# Antibody substitutions against a LytTR-type domain

The target was an HTH LytTR-type domain-containing protein from Bacillota.

Target sequence: MLHDGNYFQVAPEEIYYFEAVDNKVFLYLEKEVYETKRKLYELEQIFQGTDFFRASKSCIVNLAKVKSLSPAFNGRFEAFMRNGERVMISRQYVSALKEKLGL

Starting antibody Fv, numbered sequentially along each chain: VH: EVQLVESGGGLVQPGRSLRLSCTASGFTFSKYTMDWVRQAPGKGLEWVAEIGPKAVLGHTEYAESVKGRFTISRDDSKSIVYLQMNSLRTEDTALYYCTRNGGDPDDWDIHGYFAVWGKGTTVTVSS VL: DIQMTQSPSSVSASVGDRVTITCRASQSVRNELNWYQQKPGKAPKLLIYKSSSLHSGVPSRFSGSGSGTDFTLTISSLQPEDFASYFCQQTYRVPSTFGGGTKVEME

Predicted starting complex, target first:
Amino acid sequence: MLHDGNYFQVAPEEIYYFEAVDNKVFLYLEKEVYETKRKLYELEQIFQGTDFFRASKSCIVNLAKVKSLSPAFNGRFEAFMRNGERVMISRQYVSALKEKLGL
Amino acid sequence: EVQLVESGGGLVQPGRSLRLSCTASGFTFSKYTMDWVRQAPGKGLEWVAEIGPKAVLGHTEYAESVKGRFTISRDDSKSIVYLQMNSLRTEDTALYYCTRNGGDPDDWDIHGYFAVWGKGTTVTVSS
Amino acid sequence: DIQMTQSPSSVSASVGDRVTITCRASQSVRNELNWYQQKPGKAPKLLIYKSSSLHSGVPSRFSGSGSGTDFTLTISSLQPEDFASYFCQQTYRVPSTFGGGTKVEME
């Protein structure tokens, strides 16, 4: 189990996504949910250069945990996660997604 | 006033081509996804194609019935969306509407919906 | 593709009647369901988006409800200008798809 001085008791490779809800940030594993005191922009910096990708204003998704991507109406994309969850990638971030994937 | 005006429809034989144009005014065209929807005489509505703004690199999607034959494109400097229709079939006979998709893309919770429609342009494919 | 099944295909009604139109999706579209009105020779007019949100300028006698697969458009008291065709549309997945329509006719 990986621990650091920022109180992350979860190995990064176990994390599926982060979600901001009501000014709190939650991290989602295959079955468990934890709260972090980090803001999404801080998590972006911490995970810069990894498979963690800002999917929306409120979400960072681990692309390594994505099973498939499909187009959604009005320029959006939907990520099907390996644990069966679905995460919408808003159109404001689709350009960055395509660049990251070499599309 | 927000307005969409289609043109380019006509009577053509099967296998021929037409290019539809839709001229937009009264809103910031370059921010919006634009769609084509068609309606065969006495029938319901069928979504045909959409093209996104620069923010999504002009992403396009097509109905399966037109994929490979129709091409949607846009010219933001002129505020025009086009539908190039090749290899036309009799079942493509319809009134073709241009639509603006959704609300301001800067809103976080943008849904897809068609609040702005043109009057349509008629395409008749008949031998 | 998500098939939209709309019922009834037509209804005969009188001014003042409560009219209910249903739309069923072949799989969940969450709340991404719109309703349109169309009169002969005219383009469709948006009534309801996001299942239940009333579009600006639409009279309050129109209401929408439902989520997932089952959706309803209700006209609480039919007016003379409400005789028209009505269509639902899902906008969750590509391709976007419409219901087959409901024609509301004067009895």

All structures and binding outcomes here came from prediction rather than measurement.

## 1. Light-chain S96G

The call for light-chain S96G, in CDR-L3, was that predicted binding stayed flat. Neither version of the antibody could be placed reliably on the target, so contacts could not explain the tie. The starting design remained the reference, meaning the best design so far.

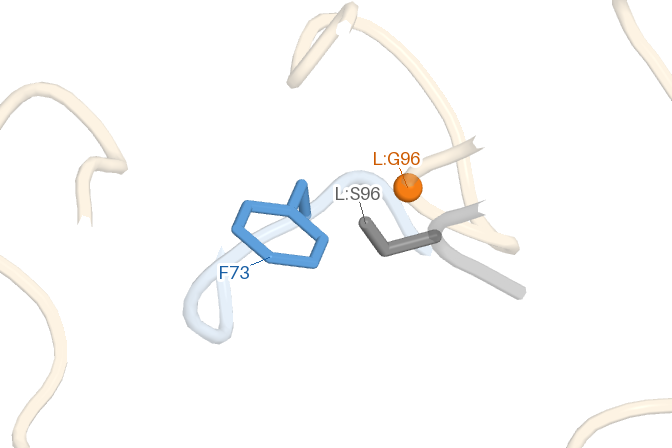
Light-chain S96G near target Phe73, with the old side chain gray, the new one orange and target residues blue. These views use one predicted model apiece and draw its polar contacts as dashes; the text counts only contacts that most of the models share.

## 2. Heavy-chain D107L

With heavy-chain D107L, predicted affinity fell below the reference's. A negative charge in CDR-H3 gave way to a hydrophobic side chain, but the binding position stayed uncertain, leaving the loss unexplained.

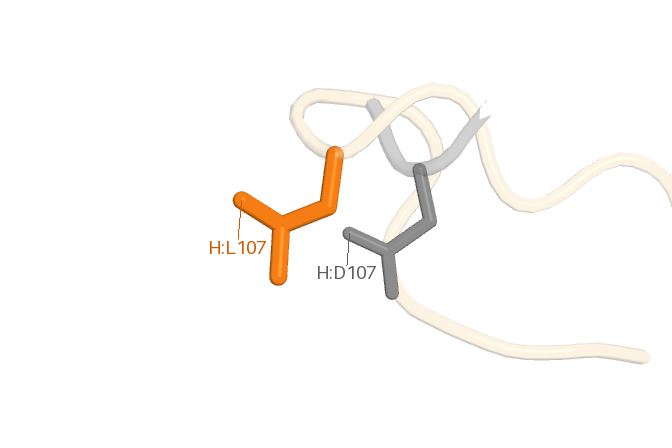
Heavy-chain D107L, with no target residue near enough to draw.

## 3. Light-chain R93M

Against the reference, light-chain R93M likely won on predicted binding. The antibody now took a definite position, with this CDR-L3 methionine against target Ala72 and Glu78. Arginine might seem the natural partner for glutamate, but a flexible, uncharged side chain apparently suited this patch better. This candidate became the reference.

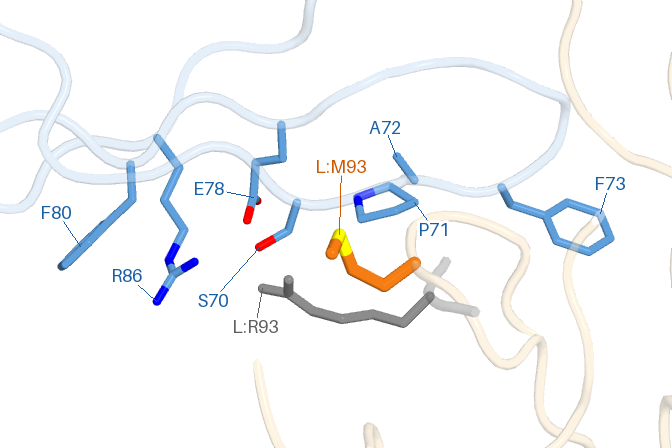
Light-chain R93M among target residues including Ala72, Phe73 and Glu78.

## 4. Heavy-chain L57G and light-chain V94T

For heavy-chain L57G with light-chain V94T, computed binding was about level. In CDR-H2, the leucine had rested on target Lys98, whereas glycine only grazed target Ser95. In CDR-L3, valine's packing against target Pro71, Ala72 and Phe73 gave way to threonine's hydrogen bonds with the backbone of the last two. Heavy-chain Glu61 also left target Pro71. Gains and losses may have cancelled, and neither substitution was kept.

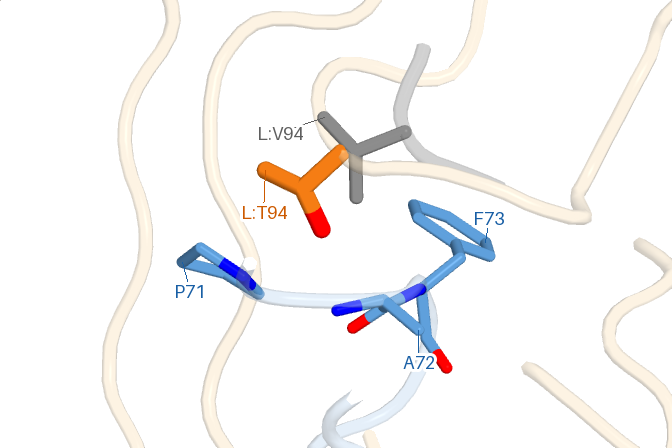
Light-chain V94T beside target Pro71, Ala72 and Phe73.

## 5. Heavy-chain I110D

Heavy-chain I110D raised predicted affinity far above the reference's. This CDR-H3 isoleucine had simply leaned on target Arg91. Aspartate lay against target Arg76 and Arg91 and hydrogen-bonded to target Ser90 and the Arg91 backbone, while its own backbone bonded to target Asn74. A small, negative hydrogen-bond acceptor plausibly suited a site flanked by arginines. Although heavy-chain Pro53 lost touch with target Arg91, this candidate became the reference.

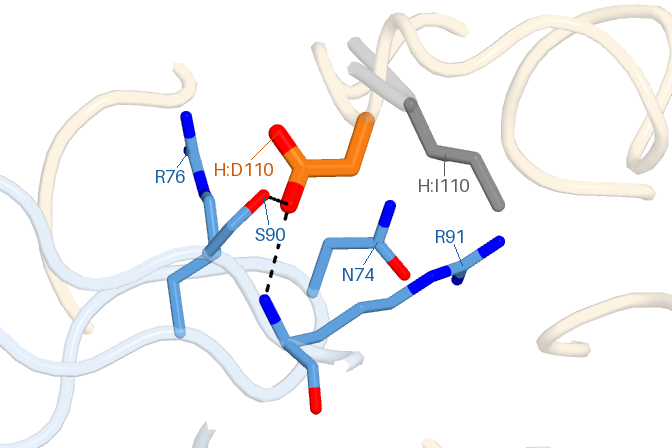
Heavy-chain I110D with target Asn74, Arg76, Ser90 and Arg91.

## 6. Heavy-chain D110H and light-chain M93L

Heavy-chain D110H with light-chain M93L likely lost to the reference on modelled binding. Histidine bonded to target Asn74 and Arg91 and reached Gln92, but gave up target Ser90 and Arg76. Leucine preserved methionine's contacts with target Ala72 and Glu78. That suggested the histidine was responsible, though neither substitution was tested alone.

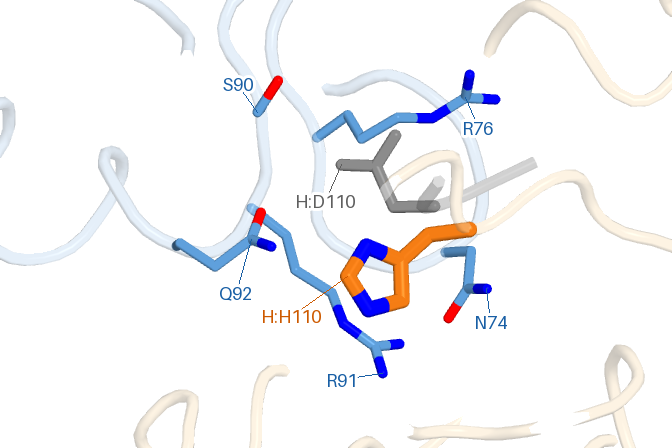
Heavy-chain D110H with target Asn74, Arg76, Ser90, Arg91 and Gln92.

## 7. Heavy-chain E50Y and D110Q

The prediction for heavy-chain E50Y with D110Q was that binding went down. In CDR-H2, tyrosine kept glutamate's contacts with target Phe73 and Asn74 and added a bond to the target Gly75 backbone, while heavy-chain His59 lost its own bond there. The longer, neutral glutamine engaged target Arg91 and Gln92 but no longer Asn74, Arg76 or Ser90. The new bonds apparently did not repay those lost.

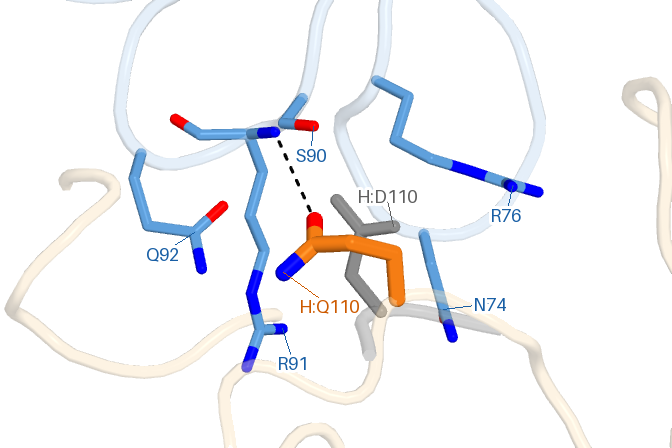
Heavy-chain D110Q with target Asn74, Arg76, Ser90, Arg91 and Gln92.

## 8. Heavy-chain T33W and light-chain M93G

Together, heavy-chain T33W and light-chain M93G lowered expected affinity. The CDR-H1 threonine had hydrogen-bonded to target Asn74 and Arg91, whereas tryptophan only pressed against them and Gly75. Glycine gave up methionine's packing with target Ala72 and Glu78, merely brushing Phe73. Either loss could have mattered, and gains elsewhere, including a salt bridge from heavy-chain Asp109 to target Lys57, did not compensate.

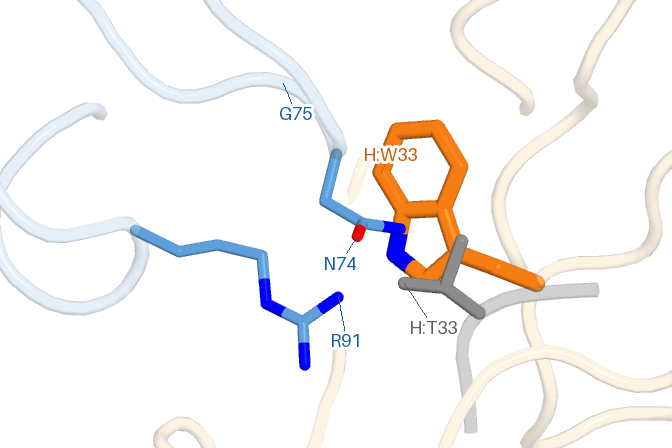
Heavy-chain T33W beside target Asn74, Gly75 and Arg91.

## 9. Light-chain T91L

Against the reference, light-chain T91L was predicted to lose heavily on binding. The CDR-L3 threonine had sat against target Phe73, its backbone hydrogen-bonded to target Arg76. With leucine, the antibody could no longer be placed reliably, perhaps because this position had little room for a larger side chain.

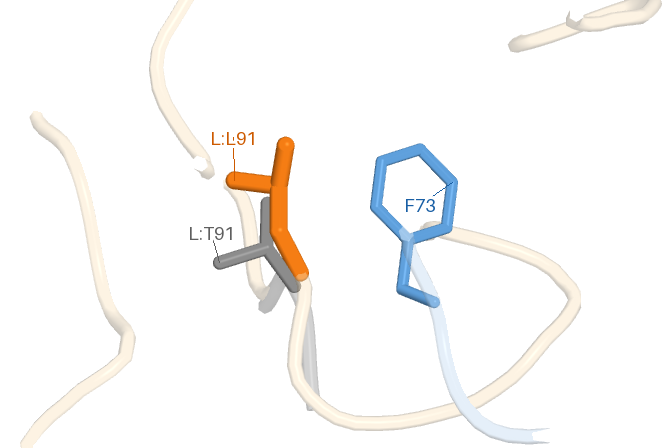
Light-chain T91L near target Phe73.

## 10. Light-chain E32T

For light-chain E32T, computed binding was sharply down. The CDR-L1 glutamate had formed a salt bridge with target Arg76, while the shorter, neutral threonine made no lasting contact. Since the substitution came alone, it was good evidence that this charge pair mattered.

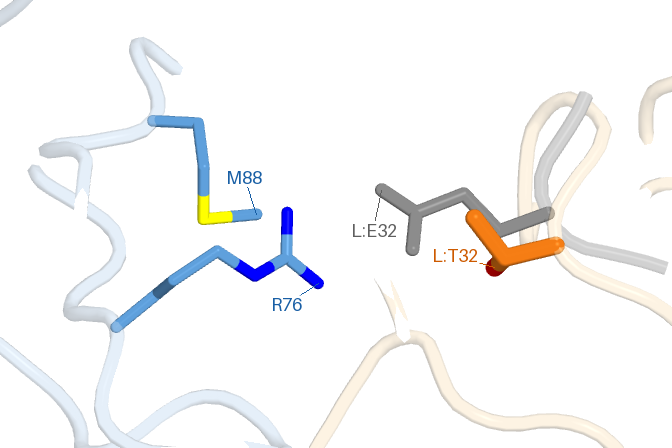
Light-chain E32T near target Arg76 and Met88.

## 11. Light-chain V94L

Light-chain V94L lowered predicted affinity relative to the reference. Leucine kept valine's contacts with target Ala72 and Phe73 and added Pro71, while heavy-chain Leu57 slipped off target Ser95. The extra bulk may have shifted the fit, but the contacts gave no clear explanation.

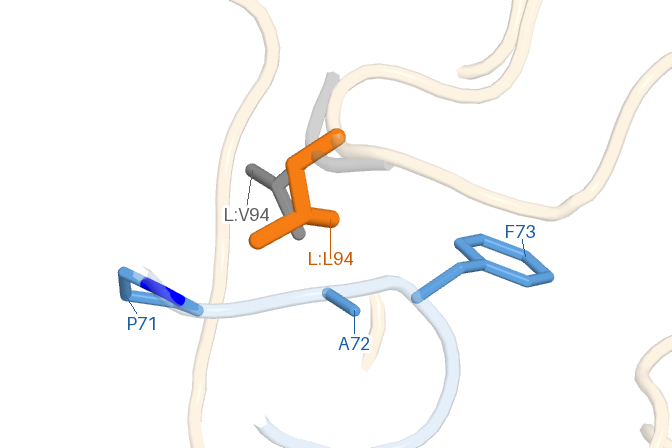
Light-chain V94L beside target Pro71, Ala72 and Phe73.

## 12. Heavy-chain H59T and F114I

Heavy-chain H59T with F114I likely lost on modelled binding. The CDR-H2 histidine had lain against target Asn74 and Gly75, bonding to the latter's backbone; threonine bonded to target Lys98 instead. In CDR-H3, isoleucine lost phenylalanine's contact with target Phe73, although heavy-chain Asp35 and Asn101 now touched that ring. This candidate alone could not separate the two effects.

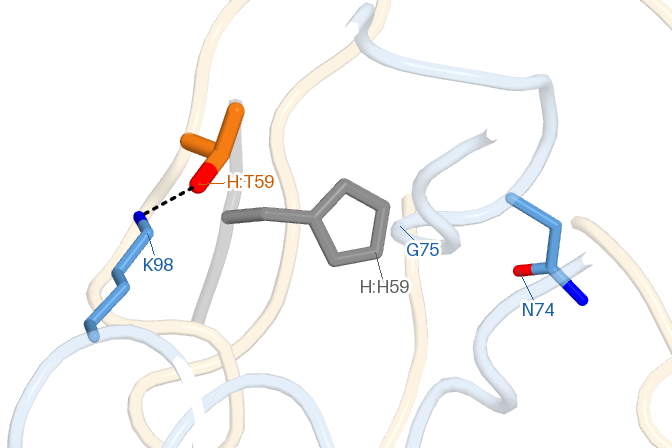
Heavy-chain H59T with target Asn74, Gly75 and Lys98.

## 13. Heavy-chain D110Y

The call for heavy-chain D110Y was a drop in predicted binding. Tyrosine touched only target Asn74 and made none of aspartate's hydrogen bonds, while heavy-chain Trp108 traded target Gln92 for Tyr93. The ring was probably too large to sit where aspartate had.

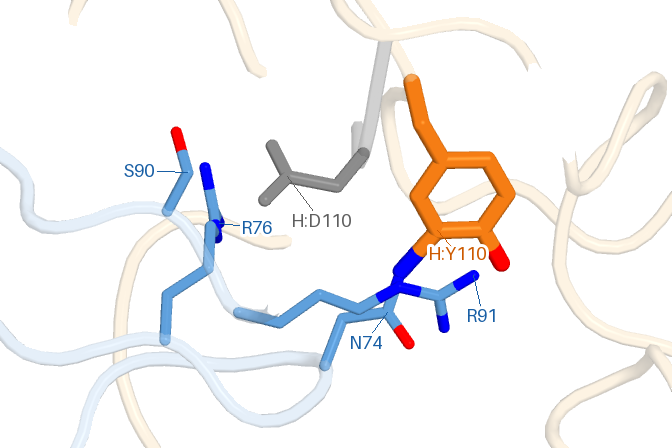
Heavy-chain D110Y with target Asn74, Arg76, Ser90 and Arg91.

## 14. Heavy-chain F114L

Heavy-chain F114L left expected affinity about unchanged, and the reference stood. Leucine lost the contact with target Phe73, as did light-chain Val94, while heavy-chain Asn101 gained one. Heavy-chain Phe114 thus seemed dispensable. This cast suspicion on H59T in candidate 12, though isoleucine and leucine need not behave alike.

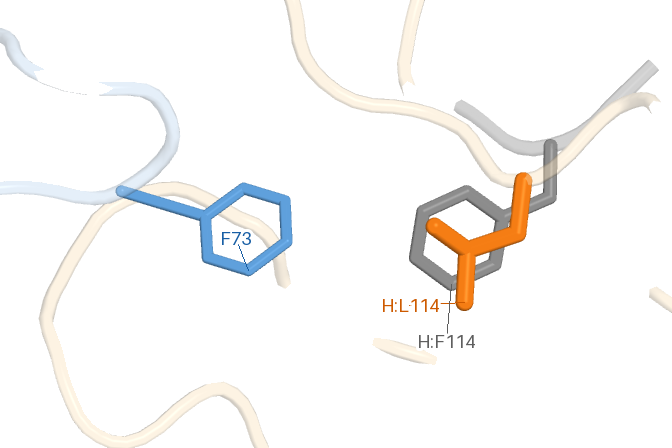
Heavy-chain F114L near target Phe73.

## 15. Heavy-chain V56L and L57G

Against the reference, heavy-chain V56L with L57G likely won on predicted binding. Valine had touched only target Arg91; its replacement also reached target Gln92 and bonded through its backbone to target Ser95. Glycine surrendered the old leucine's packing against target Ser95 and Lys98, but its flexibility may have helped CDR-H2 settle. Heavy-chain Trp108 also gained target Tyr93. Neither substitution was tested alone, and both entered the new reference.

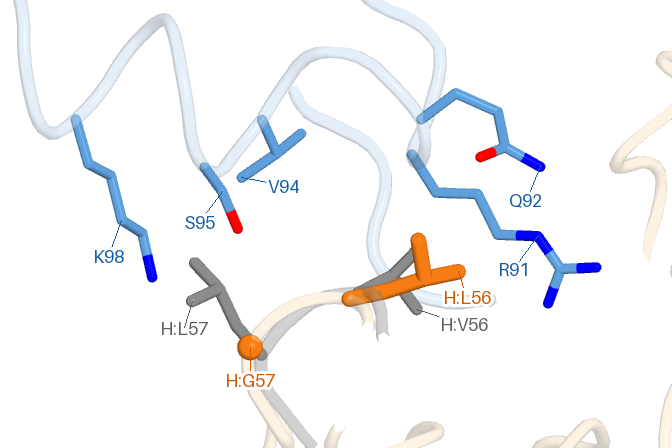
Heavy-chain V56L and L57G with target Arg91, Gln92, Val94, Ser95 and Lys98.

## 16. Light-chain T91Y

For light-chain T91Y, modelled binding fell steeply. Tyrosine kept threonine's contacts with target Phe73 and Arg76, but heavy-chain Asp110 lost its hold on target Asn74, Arg76 and Ser90. New contacts from heavy-chain His111 and light-chain Tyr92 did not make up the difference. Bulk on one chain seemed to have disturbed a network on the other.

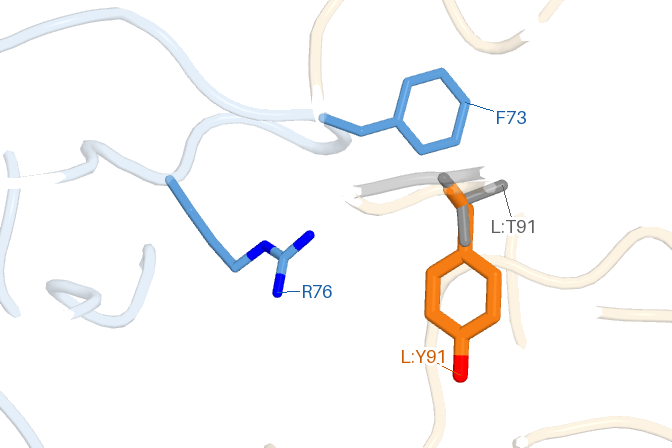
Light-chain T91Y beside target Phe73 and Arg76.

## 17. Heavy-chain D110T

Heavy-chain D110T lowered predicted affinity relative to the reference. Threonine kept the backbone bond to target Asn74 and still touched Arg91, but lost target Arg76 and the bonds to Ser90 and the Arg91 backbone. Being small and polar was apparently not enough without the carboxylate.

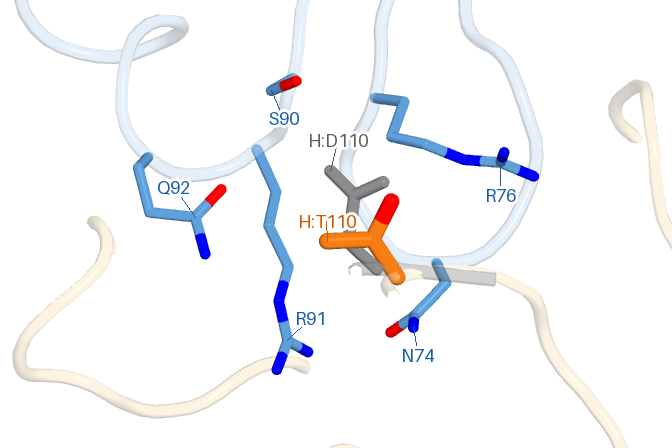
Heavy-chain D110T with target Asn74, Arg76, Ser90, Arg91 and Gln92.

## What the predictions favored

Candidate 15 was the best overall, with predicted binding far better than the start's. It carried light-chain R93M and heavy-chain V56L, L57G and I110D.

Final sequence: VH: EVQLVESGGGLVQPGRSLRLSCTASGFTFSKYTMDWVRQAPGKGLEWVAEIGPKALGGHTEYAESVKGRFTISRDDSKSIVYLQMNSLRTEDTALYYCTRNGGDPDDWDDHGYFAVWGKGTTVTVSS VL: DIQMTQSPSSVSASVGDRVTITCRASQSVRNELNWYQQKPGKAPKLLIYKSSSLHSGVPSRFSGSGSGTDFTLTISSLQPEDFASYFCQQTYMVPSTFGGGTKVEME

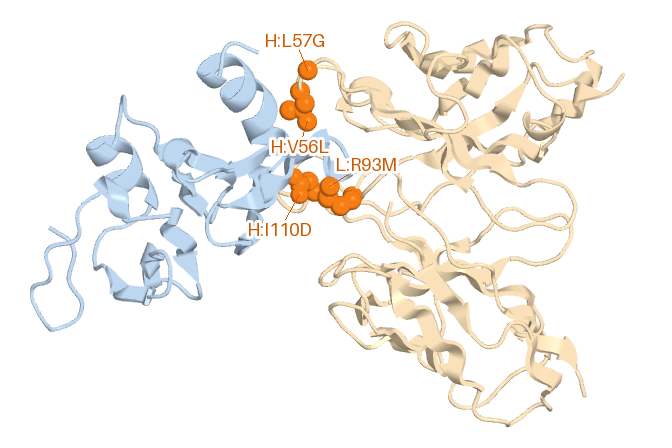
The final complex, with the target pale blue, the binder pale orange and side chains differing from the start as orange spheres.

Around target Arg76, Ser90 and Arg91, the predictions favored acidic side chains: glutamate at light-chain 32 for its salt bridge, and aspartate at heavy-chain 110 for its hydrogen bonds. Around target Ala72, Phe73 and Glu78, they favored uncharged packing from flexible light-chain Met93 and compact Thr91 and Val94.

Evidence from paired substitutions was less direct. It supported heavy-chain Leu56 with Gly57 against the target helix, and keeping the hydrogen bonds from heavy-chain Thr33, Glu50 and His59 around target Asn74 and Gly75.

Above all, the predictions disfavored enlarging light-chain Thr91 or replacing light-chain Glu32 with a short, neutral residue. Replacing heavy-chain Asp110 or lengthening light-chain Val94 also cost predicted binding, even where new contacts appeared.